# Design review: a nanobody against protealysin inhibitor emfourin

The target is protealysin inhibitor emfourin from Demequina, possibly one domain of it, and the binder is a nanobody. Each chain is numbered straight through from its first residue.

Target sequence: MIIALEVSGGFVAAPGLAESHRLDTGTLEPALAREVEAIVGGVDAFALPPQVGESRPGGADRFTYALTFRDDDRVHAVELTDPIADPSLARLVEIVRAGPRGA

Starting nanobody: QVQLQESGGGLVQPGGSLRLSCAASGSIFRVFLMGWYRQAPGKQREQVATIYLFGFKEYADSVKGRFTISRDNAKNTVYLQMNSLKPEDTAVYYCNALVSDPNNEVLLSWGQGTQVTVSS

The two are predicted to dock like this:
């Protein structure tokens, strides 16, 4: 499973300036891979609404997170706004953000 | 619901350039990603490039340094600038988009494809 994370600091984000990370569960240490897969299953990631948490138009100070989940034949995305209220989603963002940056 | 319209395909000589465009229209709330895929006869469809919501870009290794993906969020349009084209780039190029509609459904939509032929 591939999980992509983009982080935008709600000020003015030019294309290509957002922080980006990519995680492949197939290349993780087994214990961490199991934790990630348990989170994805527990939150029902492929059925999440496209926006989770409070969203305020014009909120320039807040970070926005875009998670993209890609399986063999499924793709889904969700936008999250600071603070992330769901502890499982917050942990997932932490794990992906600690991993390799995307290109 | 969501319609994708590709344009810009054609016949070009090796070393030439083409620019593909794909516009998404319909009931769209958010476009999370747009991408380009290609399929040559008798082969599996393969990813060429993807651009994400905040501008992160992915490319197939075979096109890195030659192809550039970009998007115009105001027009819900994705572009693929293809430079230094090779005969092996010959394929039908498909646009896709992962979009949400006003009813909070997230859907992957595909265009009908545009032919790119690189021939001497």
């Amino acid at each position: 499973m591939i999980i992509a994370l983009e982080v935008s600091g709600g000020f003015v984000a030019a294309p290509g300036l957002a922080e980006s990370h990519r995680l492949d569960t197939g290349t993780l240490e087994p214990a961490l891979a199991r934790e990630v897969e348990a989170i994805v299953g527990g939150v029902d990631a492929f059925a999440l609404p496209p926006q989770v948490g409070e969203s305020r138009p014009g909120g320039a100070d807040r970070f926005t997170y875009a998670l993209t989940f890609r399986d063999d034949d499924r793709v889904h995305a969700v936008e999250l706004t600071d603070p992330i209220a769901d502890p499982s989603l917050a942990r997932l963002v932490e794990i992906v953000r600690a991993g390799p940056r995307g290109a | 619901q969501v319609q994708l319209q590709e344009s810009g395909g054609g016949l070009v000589q090796p070393g030439g350039s083409l620019r593909l465009s794909c516009a998404a229209s319909g009931s769209i709330f958010r476009v999370f990603l747009m991408g380009w895929y290609r399929q040559a006869p008798g082969k599996q469809r393969e990813q060429v490039a993807t651009i994400y919501l905040f501008g992160f870009k992915e490319y197939a290794d075979s096109v890195k340094g030659r192809f550039t993906i970009s998007r115009d969020n105001a027009k819900n349009t994705v572009y693929l600038q293809m430079n230094s084209l090779k005969p092996e780039d010959t394929a039908v190029y498909y646009c896709n988009a992962l979009v949400s509609d006003p009813n909070n459904e997230v859907l992957l939509s595909w265009g009908q494809g545009t032919q790119v032929t690189v021939s001497s």

Every structure and every binding outcome below is computed, not measured.

## 1. G55P

Binder G55 sits in CDR2, where its backbone hydrogen-bonds to E6 on a strand of the target. This round replaces it with proline.

As long as G55P is included, the binder is predicted to underperform the running best by a wide margin, so the starting design stays. The model finds no reliable placement for P55, leaving its contacts unknown. Proline restricts the backbone, which may disturb a loop that binds through its backbone.

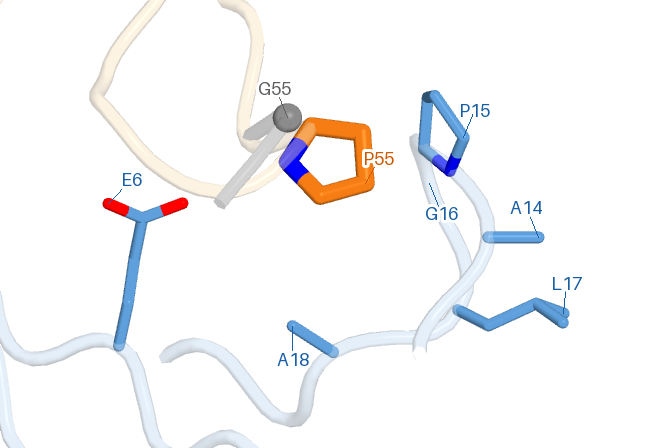
Close-up of G55P laid onto the earlier design's pose, with the old side chain gray, the new one orange and target residues E6, A14, P15, G16, L17 and A18 blue. These views use one predicted model apiece and draw its polar contacts as dashes; only those that persist from model to model count as bonds in the text.

## 2. R30N/Y52L/G55D

Three binder residues change together. R30 in CDR1 forms a salt bridge with target E79; Y52 in CDR2 rests against target E6 and T68; G55 makes its backbone hydrogen bond to E6.

The R30N/Y52L/G55D mutation is predicted to compromise affinity for the target severely, and the running best is unchanged. None of the three new residues is placed with confidence. Asparagine is neutral and cannot replace the salt bridge to E79, which may be part of the loss, but the three effects cannot be separated.

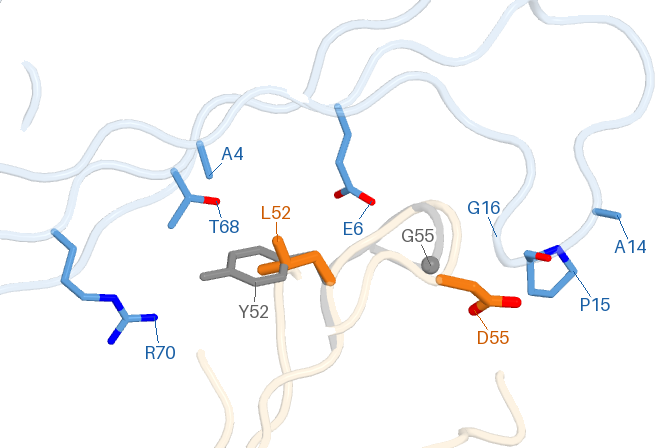
Close-up of Y52L and G55D laid onto the earlier design's pose, with target residues A4, E6, A14, P15, G16, T68 and R70.

## 3. L33I/Y52H

L33, in CDR1, makes only marginal contact with target T68, R70 and V75. Y52 lies against E6 and T68. They become isoleucine and histidine.

Binding of the binder after L33I/Y52H is predicted to be far worse than that of the running best, which is kept. The model again gives no dependable position for either residue. Histidine is smaller and more polar than tyrosine and may cover E6 and T68 less well, though L33I could also contribute.

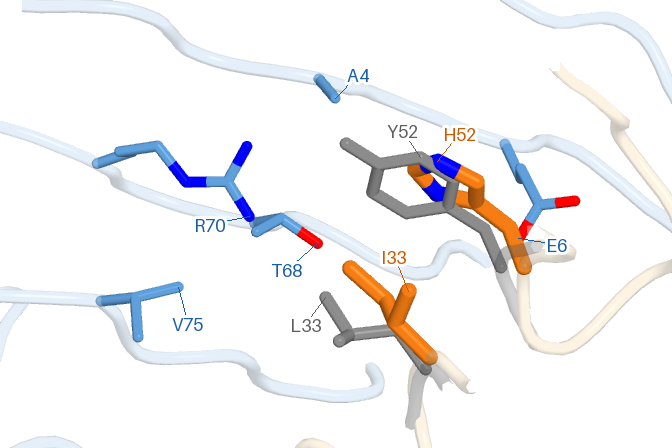
Close-up of Y52H and L33I, with target residues A4, E6, T68, R70 and V75.

## 4. F54W

F54 is a CDR2 residue whose side chain lies against target E6, S8, T64 and A66, while its backbone hydrogen-bonds to E6. The change is to tryptophan, a larger aromatic.

There is reason to expect that F54W makes binding to the target much weaker, so F54 remains. In the model, W54 keeps the backbone bond and its contact with E6 and S8, but trades T64 and A66 for P15 and L17. Nearby, F56 gains A4 and F32 loses V78. The larger ring probably does not fit where phenylalanine did.

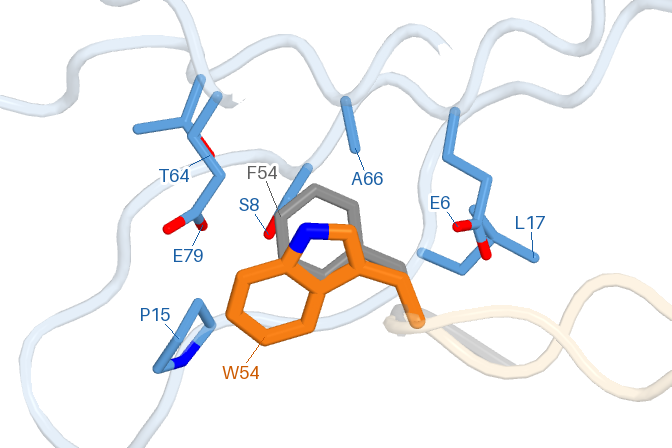
Close-up of F54W, with target residues E6, S8, P15, L17, T64, A66 and E79.

## 5. L33R/L98I

L33 returns, this time as arginine, near target T68, R70 and V75. With it, L98 in CDR3, which covers V75, H76 and A77 on a target strand, becomes isoleucine.

In this binder, L33R/L98I is predicted to reduce binding sharply, and the running best stands. Neither new side chain has a trustworthy pose. R33 would bring a positive charge close to the target's own R70, a likely source of repulsion, but L98I was not tested apart from it.

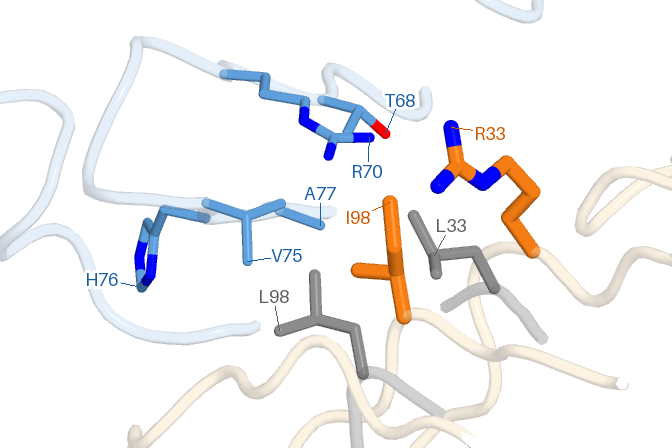
Close-up of L98I and L33R, with target residues T68, R70, V75, H76 and A77.

## 6. F56M

F56, also in CDR2, touches target E6, S20, G102 and A103 and hydrogen-bonds to E6 through its backbone. Here methionine takes its place.

As long as F56M is included, the binder is predicted to outbind the running best. The change is carried forward. M56 keeps the backbone bond and the contacts with E6, S20 and G102, exchanging A103 for A4. Around it, F32 and L53 now reach E79, and Y52 hydrogen-bonds to R70. Methionine is slimmer and more flexible than phenylalanine, which may let the loop settle closer.

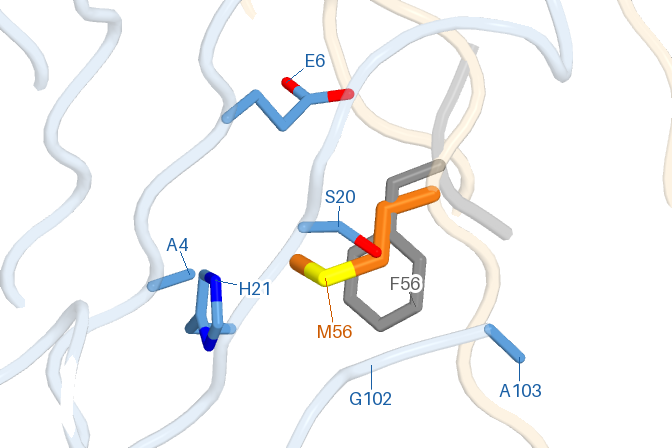
Close-up of F56M, with target residues A4, E6, S20, H21, G102 and A103.

## 7. L98V

With M56 now in the running best, L98 changes to valine. The leucine spans target V75, H76 and A77.

The L98V mutation is predicted to compromise affinity for the target, so L98 is retained. V98 holds on to V75 alone, and neighboring L108 loses its own contact with V75. Valine is shorter, and probably leaves part of this nonpolar patch uncovered.

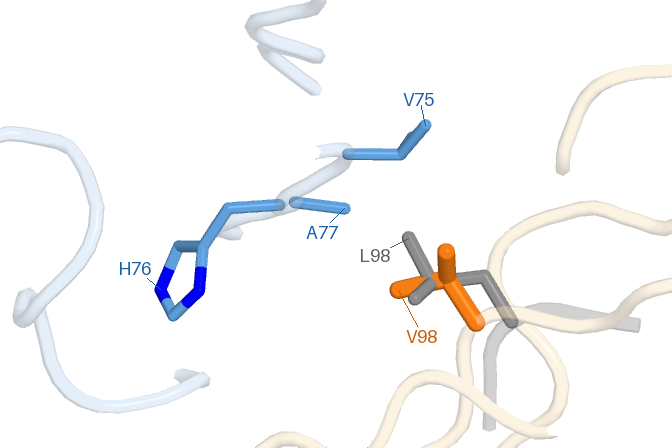
Close-up of L98V, with target residues V75, H76 and A77.

## 8. F54R/L98V

The valine at 98 is tried again, now paired with arginine at 54. F54 still touches target E6, S8, T64 and A66 at this point, and L98 still covers V75, H76 and A77.

Binding of the binder after F54R/L98V is predicted to be worse than that of the running best, which does not change. R54 forms a salt bridge with E79 and a hydrogen bond to S8, but gives up T64 and A66. V98 touches V75 and H76. Elsewhere, F32 and L53 lose E79, and Y52 loses its bond to R70. Since L98V is also predicted to weaken binding alone, the arginine's share is unclear; its new salt bridge at least does not rescue the pair.

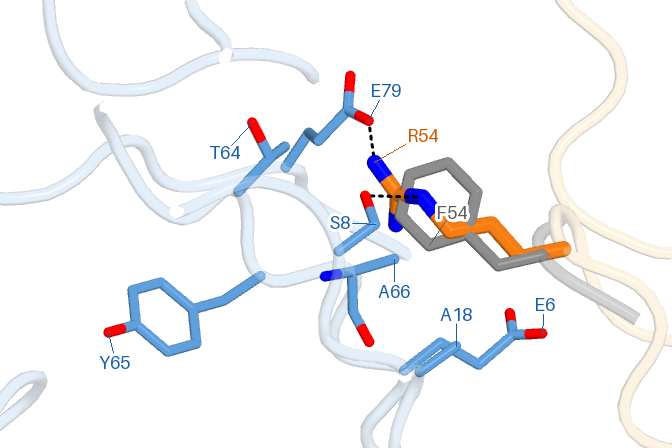
Close-up of F54R, with target residues E6, S8, A18, T64, Y65, A66 and E79.

## 9. R30K/F54Y

R30, bridged to target E79, becomes lysine, which has the same charge. F54 becomes tyrosine, which adds a hydroxyl to the same ring.

There is reason to expect that R30K/F54Y makes binding to the target stronger, and both changes are carried forward. K30 preserves the salt bridge. Y54 keeps all of phenylalanine's contacts, adds V7, and hydrogen-bonds to T64 and E79. F32 and L53 lose E79, L53 gains A66, and E58 loses a salt bridge with R70. The tyrosine's added polar group is a plausible source of the gain, though the two changes were made together.

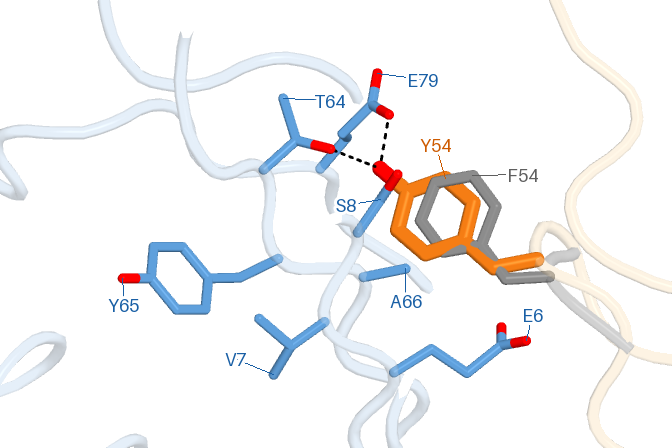
Close-up of F54Y, with target residues E6, V7, S8, T64, Y65, A66 and E79.

## 10. K57I

K57 lies at the edge of CDR2, only just within reach of target A103. Isoleucine replaces its charged chain with a nonpolar one.

In this binder, K57I is not predicted to alter binding, and the running best keeps K57. I57 has the same marginal contact with A103, while L53 loses A66. A side chain that meets so little of the target probably has little influence on binding.

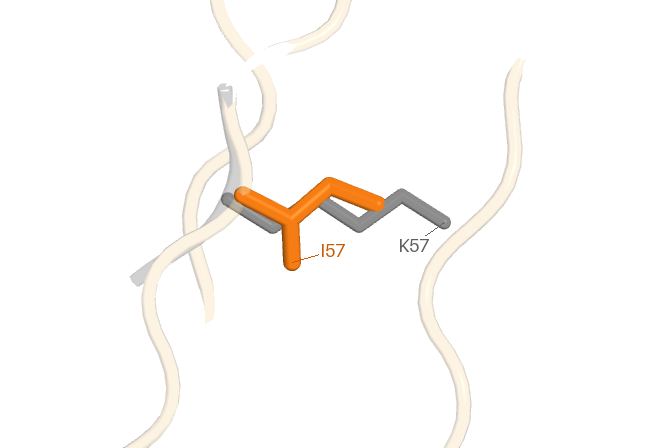
Close-up of K57I, with no target residue close enough to be drawn.

## 11. G55Y/E58W/S100V

G55 bonds to target E6 through its backbone, E58 in CDR2 forms a salt bridge with target R22, and S100 in CDR3 rests on target P50. All three become larger and less polar or lose a charge.

As long as G55Y/E58W/S100V is included, the binder is predicted to track the running best closely, so nothing is carried forward. Y55 keeps the backbone bond and touches P15, W58 lies against R22 without the salt bridge, and V100 stays on P50. New contact area may offset the lost charge pair, but the trio hides any opposing effects.

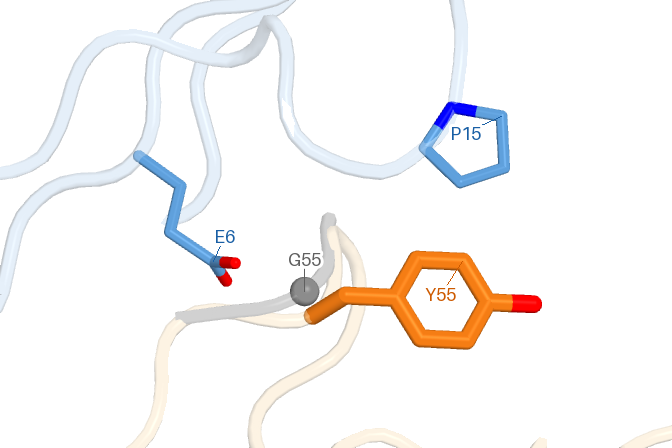
Close-up of G55Y, with target residues E6 and P15.

## 12. Y54F/L98Y

Y54, bonded to target T64 and E79, reverts to phenylalanine. L98, over V75, H76 and A77, becomes tyrosine.

The Y54F/L98Y mutation is predicted to compromise affinity for the target, leaving the running best in place. F54 loses both side-chain hydrogen bonds, though it still touches E6, S8, T64, Y65, A66 and E79. Y98 reaches only V75. F32 loses V78, L53 loses A66 and V106 loses P50, while L33 gains V75 and E58 gains a salt bridge with R70. The missing hydroxyl at 54 may matter, but so may the poorer cover at 98.

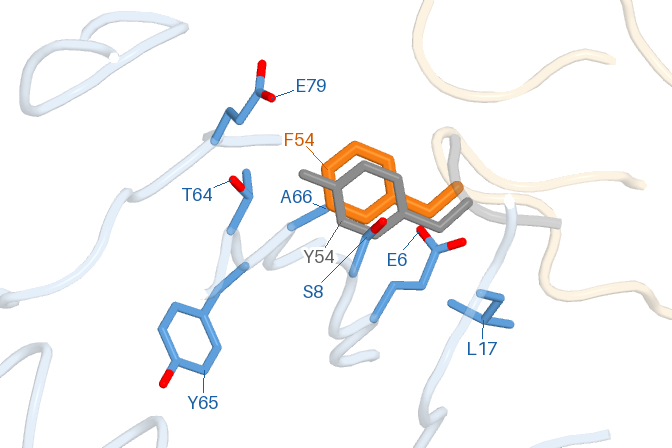
Close-up of Y54F, with target residues E6, S8, L17, T64, Y65, A66 and E79.

## 13. N104S

N104 is a CDR3 residue resting on P50, in a target loop. Serine is smaller but still polar.

Binding of the binder after N104S is predicted to be on par with that of the running best, which keeps its asparagine. S104 still touches P50, so the smaller side chain appears to be enough for this contact.

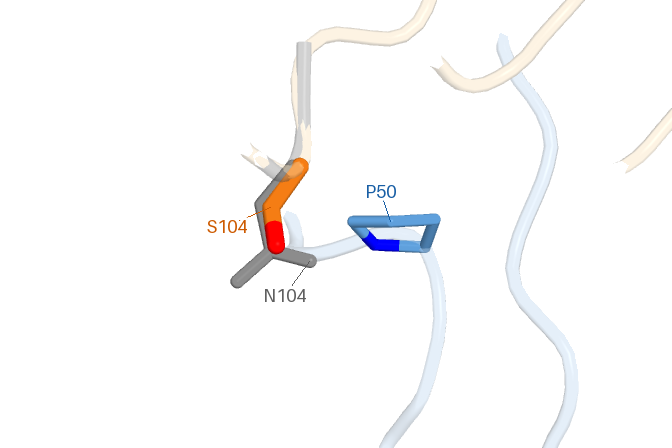
Close-up of N104S, with target residue P50.

## 14. L53F

L53, in CDR2, hydrogen-bonds to target E6 through its backbone and touches A66 with its side chain. It becomes phenylalanine.

There is reason to expect that L53F makes binding to the target weaker, so L53 stays. Yet F53 keeps both contacts and adds E79, and K30 gains a hydrogen bond to Q51. The contacts do not explain the loss.

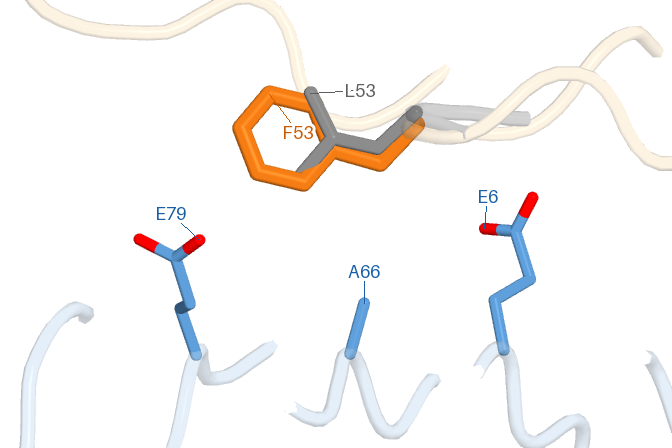
Close-up of L53F, with target residues E6, A66 and E79.

## 15. Y54E/G55D

Two neighbors in CDR2 become acidic: Y54, with its contacts along E6, V7, S8, T64 and A66 and its bonds to T64 and E79, and G55, with its backbone bond to E6.

In this binder, Y54E/G55D is predicted to reduce binding severely, and neither change is kept. The model cannot place either residue with confidence. Both add negative charge near the target's own E6 and E79, so repulsion is a likely cause.

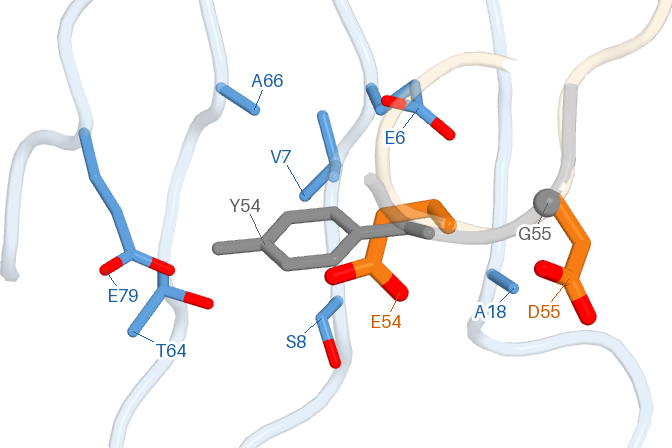
Close-up of Y54E and G55D laid onto the earlier design's pose, with target residues E6, V7, S8, A18, T64, A66 and E79.

## 16. L53K/Y54L/G55N

Three consecutive CDR2 residues change. L53 touches target A66, Y54 spans the strands around E6 and T64, and all three bond to E6 through their backbones.

As long as L53K/Y54L/G55N is included, the binder is predicted to fall far short of the running best, which remains unchanged. All three backbone bonds survive, and K53 gains a salt bridge with E79. L54, however, touches only E6 and A18. K30 gains a bond to Q51, M56 gains A4, E58 gains a salt bridge with R70, and F32 loses V78. Leucine lacks tyrosine's ring and hydroxyl, a probable part of the loss, though the changes are not separated.

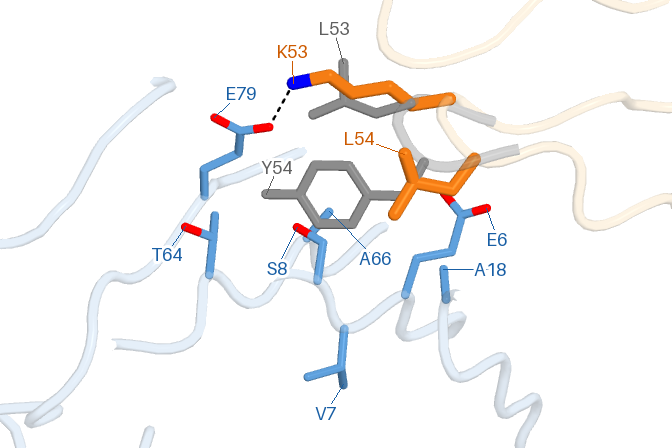
Close-up of Y54L and L53K, with target residues E6, V7, S8, A18, T64, A66 and E79.

## 17. Y54E/E58N

Glutamate is tried at 54 again, where tyrosine bonds to target T64 and E79. Alongside it, E58, the salt-bridge partner of target R22, becomes asparagine.

The Y54E/E58N mutation is predicted to compromise affinity for the target heavily, so both original residues stay. No reliable pose emerges for either replacement. A negative charge at 54 would again face E6 and E79, though the loss of charge at 58 may add to the damage.

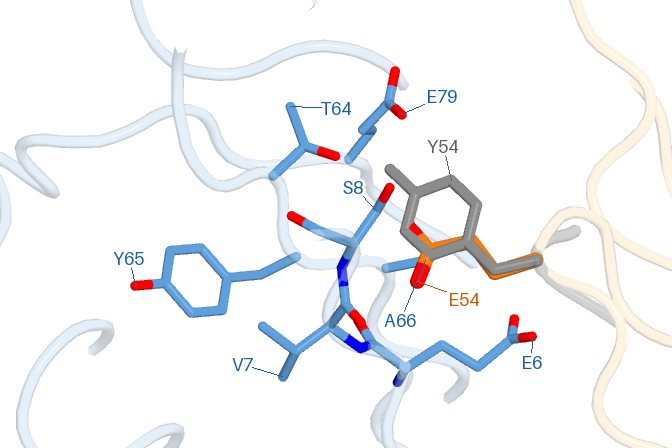
Close-up of Y54E laid onto the earlier design's pose, with target residues E6, V7, S8, T64, Y65, A66 and E79.

## 18. F29S/K57L/L108E

F29 in CDR1 has no steady contact with the target, K57 barely meets A103, and L108 in CDR3 rests on V75. They become serine, leucine and glutamate.

Binding of the binder after F29S/K57L/L108E is predicted to be better than that of the running best, and all three changes are carried forward. S29 and L57 touch the target no more than before, and E108 still rests on V75. K30 gains a hydrogen bond to Q51 and Y54 gains contact with E79, while L53 loses A66. These small shifts do not show which change helps.

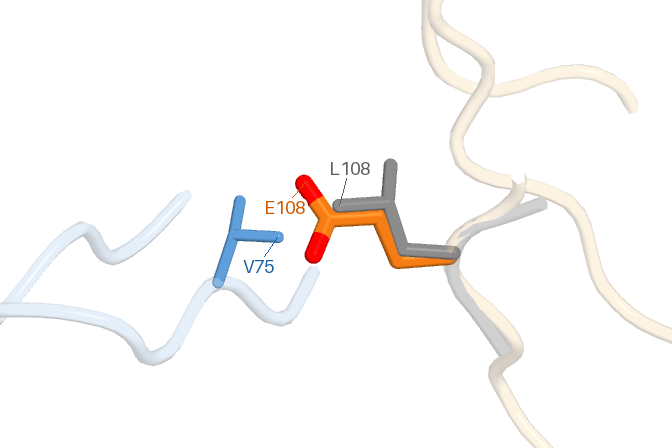
Close-up of L108E, with target residue V75.

## The overall best

The design from this last round is the overall best, and is predicted to bind far better than the starting nanobody. It carries F29S, R30K, F54Y, F56M, K57L and L108E.

Final nanobody: QVQLQESGGGLVQPGGSLRLSCAASGSISKVFLMGWYRQAPGKQREQVATIYLYGMLEYADSVKGRFTISRDNAKNTVYLQMNSLKPEDTAVYYCNALVSDPNNEVLESWGQGTQVTVSS

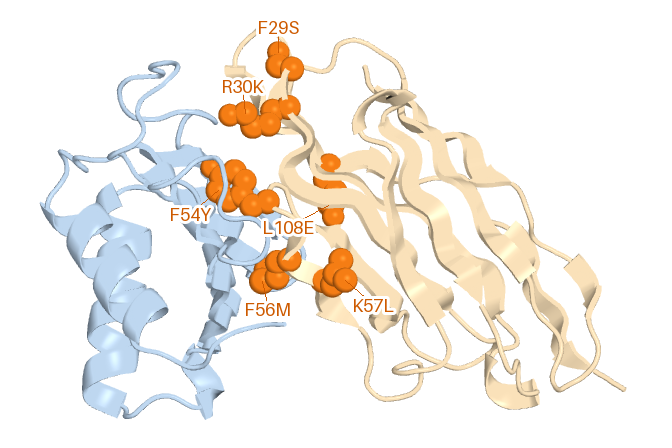
The whole final complex, with the target pale blue, the binder pale orange and the side chains that differ from the start shown as orange spheres.

## What this target wants from a binder

The predictions favor a CDR2 loop that runs along target E6, with residues 53 to 56 all bonding to it through their backbones. At 54 they favor tyrosine, which fills the space by T64 and A66 and bonds to T64 and E79. Its edge over phenylalanine was only seen alongside other changes. Tryptophan there is predicted to be much worse, and glutamate fails in both pairings.

At 56, methionine is favored over phenylalanine, a result from a single change. At 53, leucine is favored over phenylalanine. At 55, avoid proline; aspartate appears only in failing combinations, while tyrosine was tolerated in one. Y52 is best left alone, since both combinations that altered it did badly.

In CDR1, a positive side chain at 30 suits E79, and lysine serves. Keep L33, with the caution that its replacements were never tested alone. F32, over P50, A77 and V78, was never varied.

In CDR3, leucine at 98 is favored for covering V75, H76 and A77; valine is predicted to be weaker. Around P50, there is more freedom: N104 can become serine at no predicted cost. Positions 57 and 58 also tolerate some change, although E58's salt bridge with R22 is a reasonable default. Glutamate at 108 belongs to a favorable trio, but its own contribution is unknown.

Above all, avoid placing negative charge beside E6 and E79, and do not count on a new salt bridge to make up for lost contact: in the models, gaining one at 53 or 54 did not save the design.